Scientist: This site on an M67 family peptidase mixes exposed aromatic and aliphatic side chains with charged ones. How does a nanobody cover the greasy surface while accommodating the charges?

The target is: MRIIFSRLLWEDIRRHSAEGYPEEICGILIGEERGAERRVSRLVRAGNRMEENRRRRYLIEPLELARVERDADARGETLLGFYHSHPDHPPRPSETDLAWAWPFYSYVIQSVVKGEPKEGRCWRLREDGKGFREEEIVVE

The starting nanobody is: QVQLVESGGGLVQPGGRLRLSCAASGFTFSLAVMQWYRQSPGTERELVAAIFVVGGGTDYGDSVKGRFTISRDNAKTTVYLEMNSLKPEDTATYYCSAMYRGKMYWGRGTQVTVSS

In silico complex, binder last:
């Protein structure tokens, strides 16, 4: 399994994450899936999630997710997953990330330490629903 | 072929109770995020409740918090909505929904009418 970004898109994730520090930010990954490979073609920023998501404990509401998926499908695109930042924490899923994960999506987690973007990693919920497994990030 | 079949709707007085059921087939139910939506004429569908896969996290629309409870039985591939303290504004068509493998599936809905 792997997820592929252009350098421009990958840098945009890192910049968005740094711009949001010390708060968590998030966004949506849209592109194309062929077999075990996901190729990101565009990002949709979800803004500062502190005001919108702190009460709901998930990155995107179910009806909004359905709308995004429908709009992407109409363009011949696929909703691939999400990205969010971890201010001053490793790029690994938290217990909250696990409890509220949408199955089958890629989750890019970008660590930001003292305002500086560090390592980013990608995860998918295991098909048995009992944790995340790592997905390789490829930047071209 | 995914099927979602709602049942349990009907006419009830204000302050009453109803329990909706949604029987699901055609997908791995335990890996789906299950949801209830509702829609009144002239309005957009709104989220009523959602129940997640891992940890069983639940979420509710603001207008139903404390009155409605979503639950699931993976062995019976069924999701439930327990509705208490019903109000006239809860009158709507209630839809079962599943998010599975990146796709959203919908039932045909069941009518709930709260009226004296």
């Amino acid at each position: 399994m792997r997820i592929i970004f252009s350098r421009l898109l990958w840098e945009d994730i890192r910049r968005h994450s740094a711009e949001g520090y010390p708060e968590e930010i998030c966004g949506i990954l849209i592109g194309e899936e062929r077999g075990a490979e996901r190729r990101v073609s565009r990002l949709v920023r979800a803004g500062n999630r502190m005001e919108e998501n702190r009460r709901r404990r998930y990155l995107i509401e179910p009806l909004e997710l359905a709308r995004v998926e429908r709009d992407a499908d109409a363009r011949g695109e696929t909703l691939l997953g999400f990205y969010h930042s971890h201010p001053d924490h490793p790029p690994r899923p938290s217990e909250t990330d696990l409890a509220w994960a949408w199955p089958f999506y890629s989750y890019v987690i970008q660590s930001v330490v003292k305002g500086e973007p560090k390592e980013g990693r990608c995860w998918r919920l295991r098909e048995d629903g009992k944790g995340f497994r790592e997905e390789e990030i490829v930047v071209e | 072929q995914v099927q979602l079949v709602e049942s349990g709707g009907g006419l009830v007085q204000p302050g009453g109770r109803l329990r909706l059921s949604c029987a699901a087939s055609g997908f791995t139910f335990s890996l789906a995020v299950m949801q209830w939506y509702r829609q009144s004429p002239g309005t957009e569908r709104e989220l009523v409740a959602a129940i997640f896969v891992v940890g069983g996290g639940t979420d509710y629309g603001d207008s139903v918090k404390g009155r409605f409870t979503i639950s699931r039985d993976n062995a019976k591939t069924t999701v439930y909505l327990e509705m208490n303290s019903l109000k006239p504004e809860d009158t709507a068509t209630y839809y079962c929904s599943a998010m599975y493998r990146g796709k959203m599936y919908w039932g045909r809905g069941t009518q709930v009418t709260v009226s004296s």

Colleague: Every structure and outcome here is computed, and no binding has been measured. Numbering runs sequentially along each chain, without an antibody scheme. At the start, binder Val33, Phe52 and Met99 gather around target Trp102, while binder Leu31, Tyr100 and Arg101 lie against target Phe104.

Scientist: What happens with V33E in CDR1 and F52S in CDR2?

Colleague: Predicted binding is about the same, so neither is kept. Binder Ser52 retains the phenylalanine's contact with target Trp100 but loses Trp102. Binder Glu33 touches both tryptophans and hydrogen-bonds to target Tyr58 and Trp102. The nanobody shifts, bringing its Ala50 against Trp100. One replacement may offset the other.

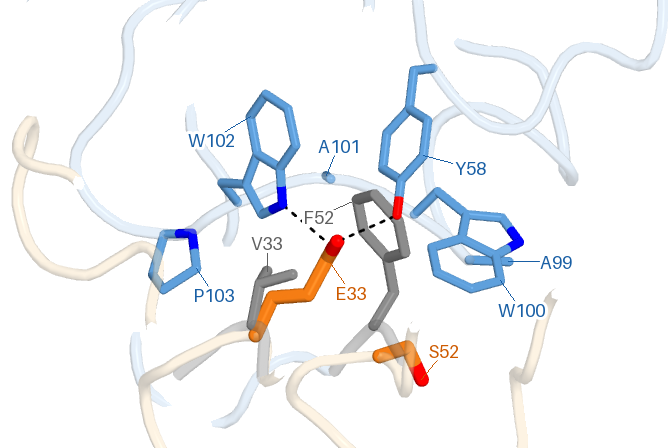
Binder replacements F52S and V33E near target Tyr58, Trp100 and Trp102, with old side chains gray, new ones orange and target residues blue. Only one of the repeated predictions is pictured each time, with dashes for its possible hydrogen bonds; only those that persist from model to model count as bonds in the text.

Scientist: And F52Y alone?

Colleague: That design is predicted to bind worse. Binder Phe52 rests on target Trp100 and Trp102, but with tyrosine the nanobody cannot be placed reliably. Only a hydroxyl is added, so perhaps this spot has little room for a polar tip on a large ring.

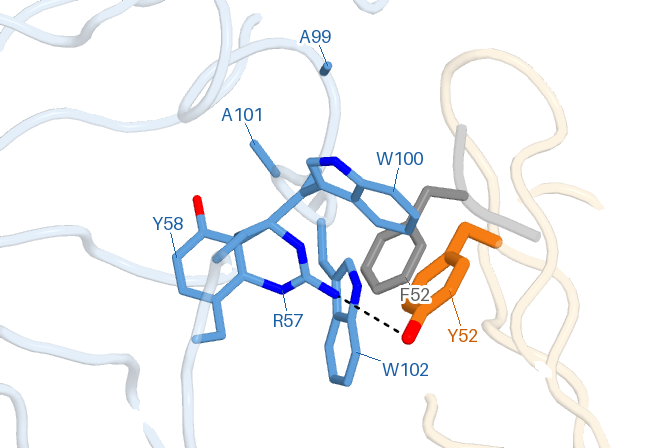
Binder replacement F52Y with target Tyr58, Trp100 and Trp102.

Scientist: What about G55L, further along CDR2?

Colleague: There is no clear predicted change, and glycine stays. It has no consistent partner, whereas binder Leu55 reaches target Ala99. Salt bridges also appear from binder Asp59 to target Arg57 and from binder Lys103 to target Glu69. Added contacts need not improve a design.

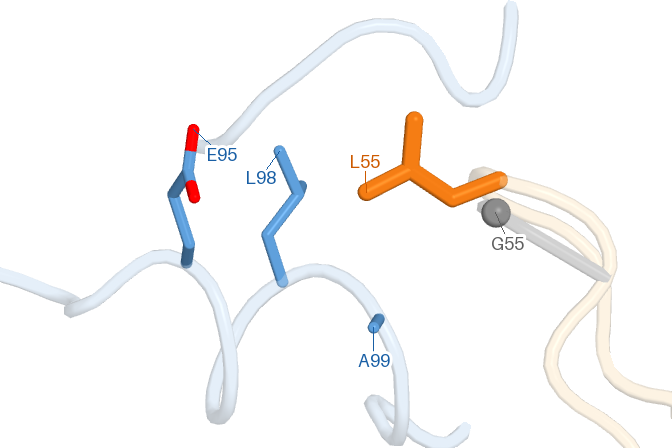
Binder replacement G55L with target Glu95, Leu98 and Ala99.

Scientist: How does L31K in CDR1 fare with K103Q in CDR3?

Colleague: The pair is a predicted loss. Binder Leu31 lies against target Phe104 and Glu127, and binder Lys103 grazes target Glu69. The new design's placement is too uncertain to show what succeeds those contacts, and neither replacement can be blamed separately.

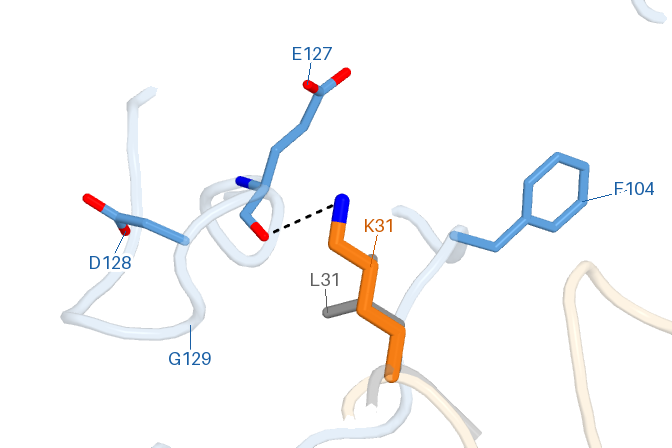
Binder replacement L31K with target Phe104, Glu127 and Asp128.

Scientist: What do T28D and M99P do together?

Colleague: They are predicted to destabilize the complex. Binder Thr28 in CDR1 has no regular contact, while Met99 in CDR3 nestles against target Leu65 and Trp102. Proline could remove that packing and constrain the backbone, but no trustworthy arrangement emerges, and the aspartate may contribute.

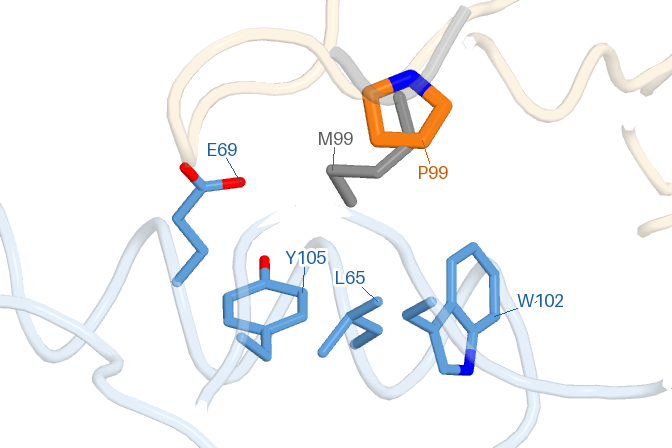
Binder replacement M99P, overlaid on the earlier design's pose, with target Leu65 and Trp102.

Scientist: Suppose CDR2 takes F52I and V54G.

Colleague: Predicted binding holds roughly level, so the starting sequence remains the working design. Binder Ile52 only brushes target Trp102, where phenylalanine covers both tryptophans. Binder Gly54 gives up the valine's contacts with target Leu98 and Gly129. The nanobody repositions, but the contacts do not explain why the lost packing costs so little.

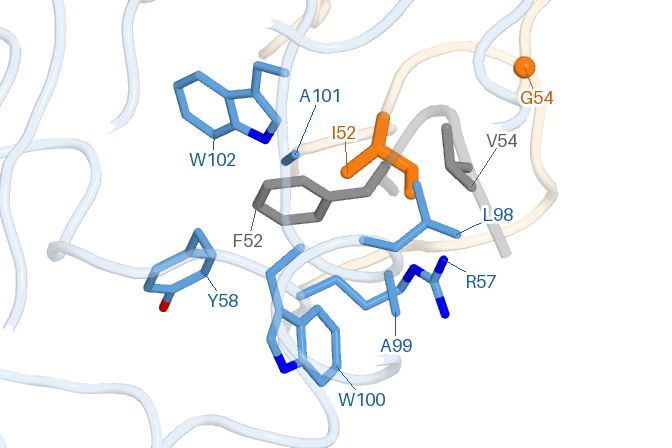
Binder replacements F52I and V54G with target Leu98, Trp100 and Trp102.

Scientist: And L31Q?

Colleague: It is about neutral in the prediction and is not adopted. Binder Gln31 meets target Pro103 instead of Phe104 and Glu127. As the nanobody moves, its Gly102 backbone hydrogen-bonds to target Tyr105 and its Lys103 pairs with target Asp73, possibly compensating.

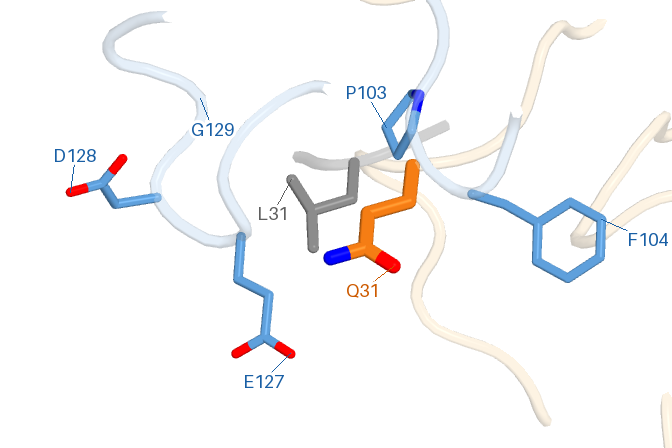
Binder replacement L31Q with target Pro103, Phe104 and Glu127.

Scientist: What comes of F52H with R101I?

Colleague: This design is predicted to bind more weakly. Before the change, binder Phe52 sits on the target's two tryptophans and binder Arg101 on target Phe104. Afterward there is no dependable placement. A more polar ring at 52 could be the trouble, as with tyrosine, though the paired change leaves that open.

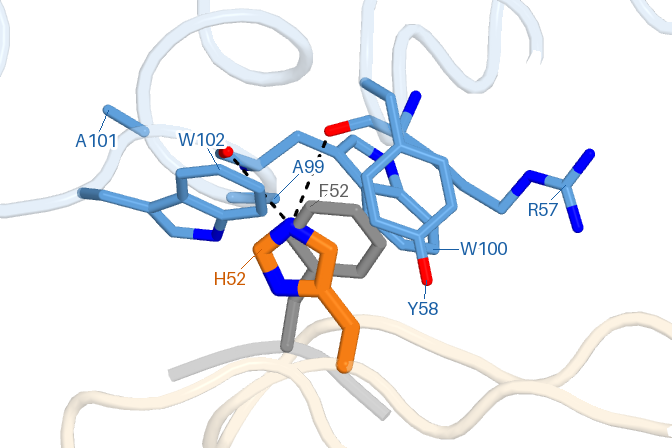
Binder replacement F52H with target Tyr58, Trp100 and Trp102.

Scientist: How about G57A in CDR2?

Colleague: It is a predicted gain and enters the working design. Binder Gly57 only skims target Ala99 and Trp100, whereas alanine settles against Trp100. Its methyl group plausibly fills a small space beside the indole ring, and it may also make the loop less flexible.

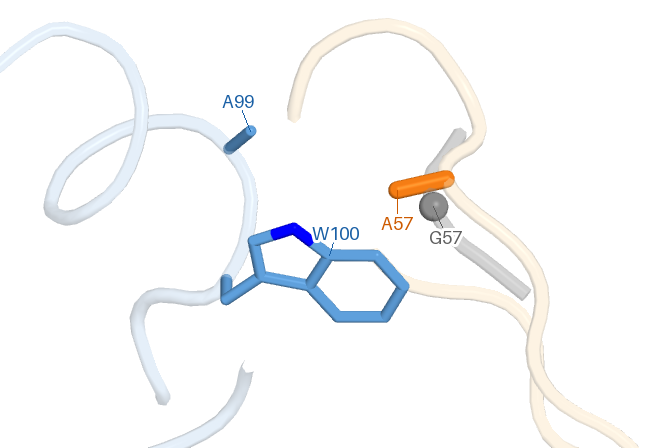
Binder replacement G57A with target Ala99 and Trp100.

Scientist: With Ala57 in place, what does F52R do?

Colleague: The design is predicted to bind far worse, so phenylalanine stays. Binder Phe52 now touches target Tyr58 as well as Trp100 and Trp102. Arginine yields no credible docked structure. Burying a long, charged side chain among those rings probably costs too much in lost contact with water.

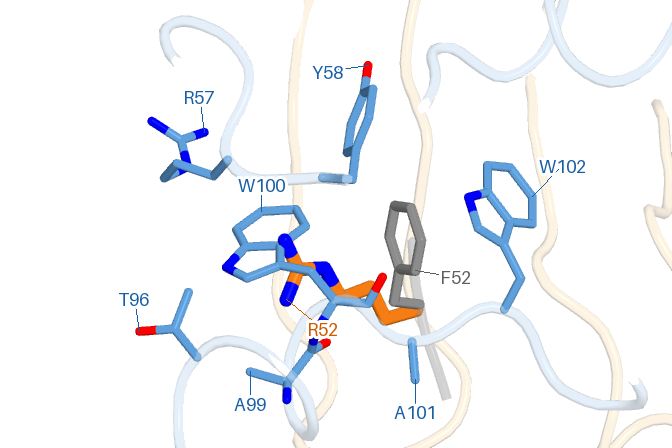
Binder replacement F52R, overlaid on the earlier design's pose, with target Tyr58, Trp100 and Trp102.

Scientist: And reversing a CDR3 charge with R101D?

Colleague: That is predicted to stabilize the complex, and it carries forward alongside Ala57. Both arginine and aspartate lean on target Phe104, so the contacts do not account for the difference.

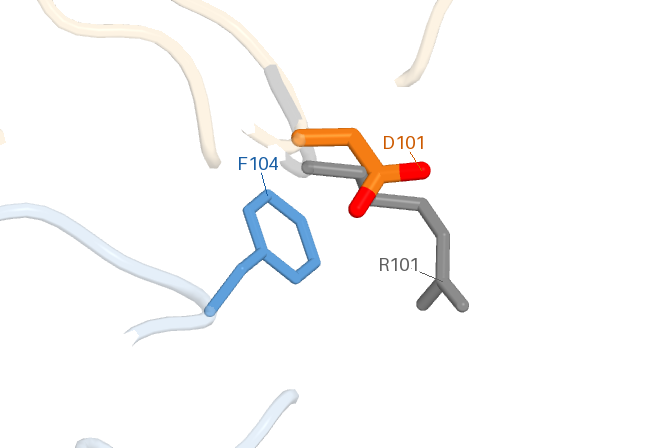
Binder replacement R101D with target Phe104.

Scientist: What about G102D next door?

Colleague: A large predicted loss follows, and it is dropped. Binder Gly102 lightly touches target Glu69 and Tyr105. Aspartate rests on Tyr105 but brings its negative charge near Glu69, and that repulsion likely outweighs the extra packing.

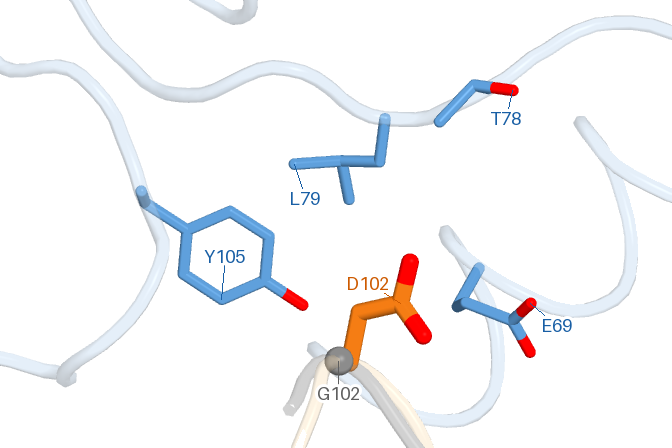
Binder replacement G102D with target Glu69, Leu79 and Tyr105.

Scientist: How does G55L behave in the current working design?

Colleague: Here it is predicted to bind far more weakly, so glycine remains. Neither residue at binder position 55 holds a lasting target contact, which leaves the loss unexplained. The same replacement is neutral before G57A and R101D, so its effect appears to depend on the surrounding sequence.

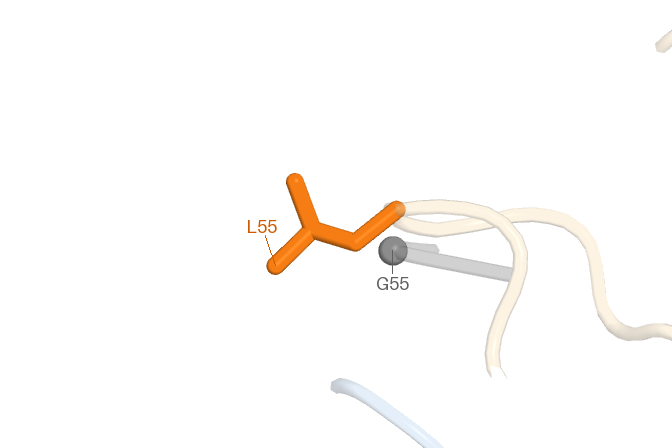
Binder replacement G55L, with no target residue near enough to draw.

Scientist: What happens with L31M and G102K?

Colleague: The design is predicted to bind more tightly, and both join the working design. Binder Met31 keeps the leucine's contacts with target Phe104 and Glu127 and adds Pro103. Where glycine hardly engages, binder Lys102 lies along target Tyr105, hydrogen-bonds to the Leu79 backbone and forms a salt bridge with Glu33, despite the like charge of target Arg38 nearby. Binder Leu47, Val53 and Met104 also gain contacts with target Glu61, Leu125 and Leu63, respectively. This comparison cannot divide the credit between the replacements.

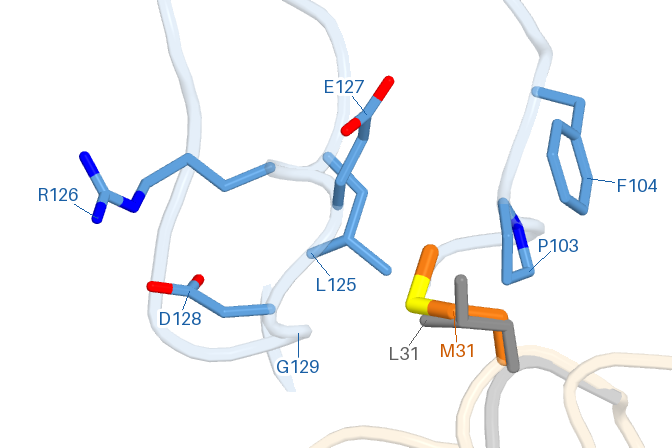
Binder replacement L31M with target Pro103, Phe104 and Glu127.

Scientist: And K102N, keeping Met31?

Colleague: It is predicted to destabilize the complex greatly, so lysine stays. Binder Asn102 still touches target Tyr105 and hydrogen-bonds to it, but the links to target Glu33 and Leu79 disappear. Binder Val53 also loses target Leu125. This suggests that lysine's reach and positive charge matter, although methionine's own contribution remains unknown.

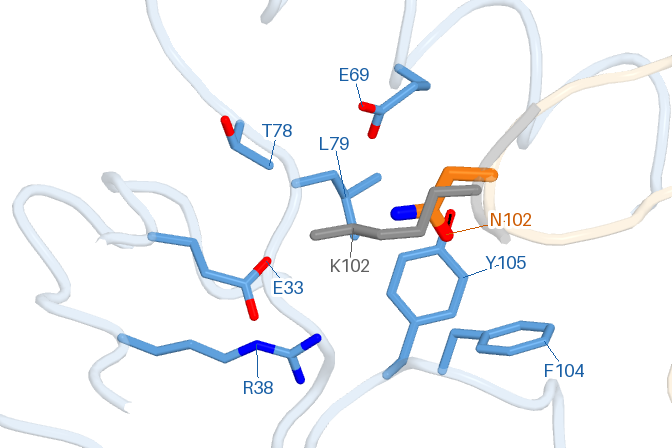
Binder replacement K102N with target Glu33, Arg38, Leu79 and Tyr105.

Scientist: Which design is best overall?

Colleague: The one carrying L31M, G57A, R101D and G102K, which has a confidently modelled interface and is predicted to bind far better than the start.

Its sequence is: QVQLVESGGGLVQPGGRLRLSCAASGFTFSMAVMQWYRQSPGTERELVAAIFVVGGATDYGDSVKGRFTISRDNAKTTVYLEMNSLKPEDTATYYCSAMYDKKMYWGRGTQVTVSS

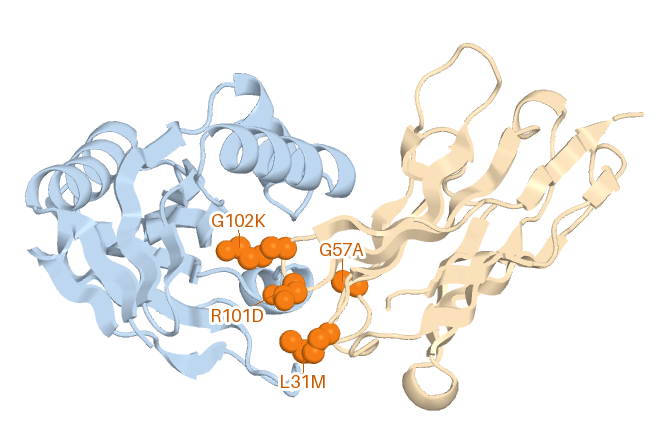
The whole final complex, with the target pale blue, the binder pale orange and side chains that differ from the start as orange spheres.

Scientist: So what does this target want from a binder?

Colleague: The predictions favor nonpolar cover for target Tyr58, Trp100 and Trp102, centered on binder Phe52, with Val33 and Met99 alongside and a small alanine at 57. Around target Pro103 and Phe104, they favor binder Met31, Val53, Tyr100 and Asp101 as a set, with aspartate preferred to arginine for unclear reasons. Binder Tyr37, Met104 and Trp106 cover target Leu63, though no replacement tests them. At binder position 102, the predictions favor a long, positive side chain that reaches target Glu33. They argue against aspartate or asparagine there, leucine at 55 once Ala57 and Asp101 are present, and bulky polar or charged side chains at 52.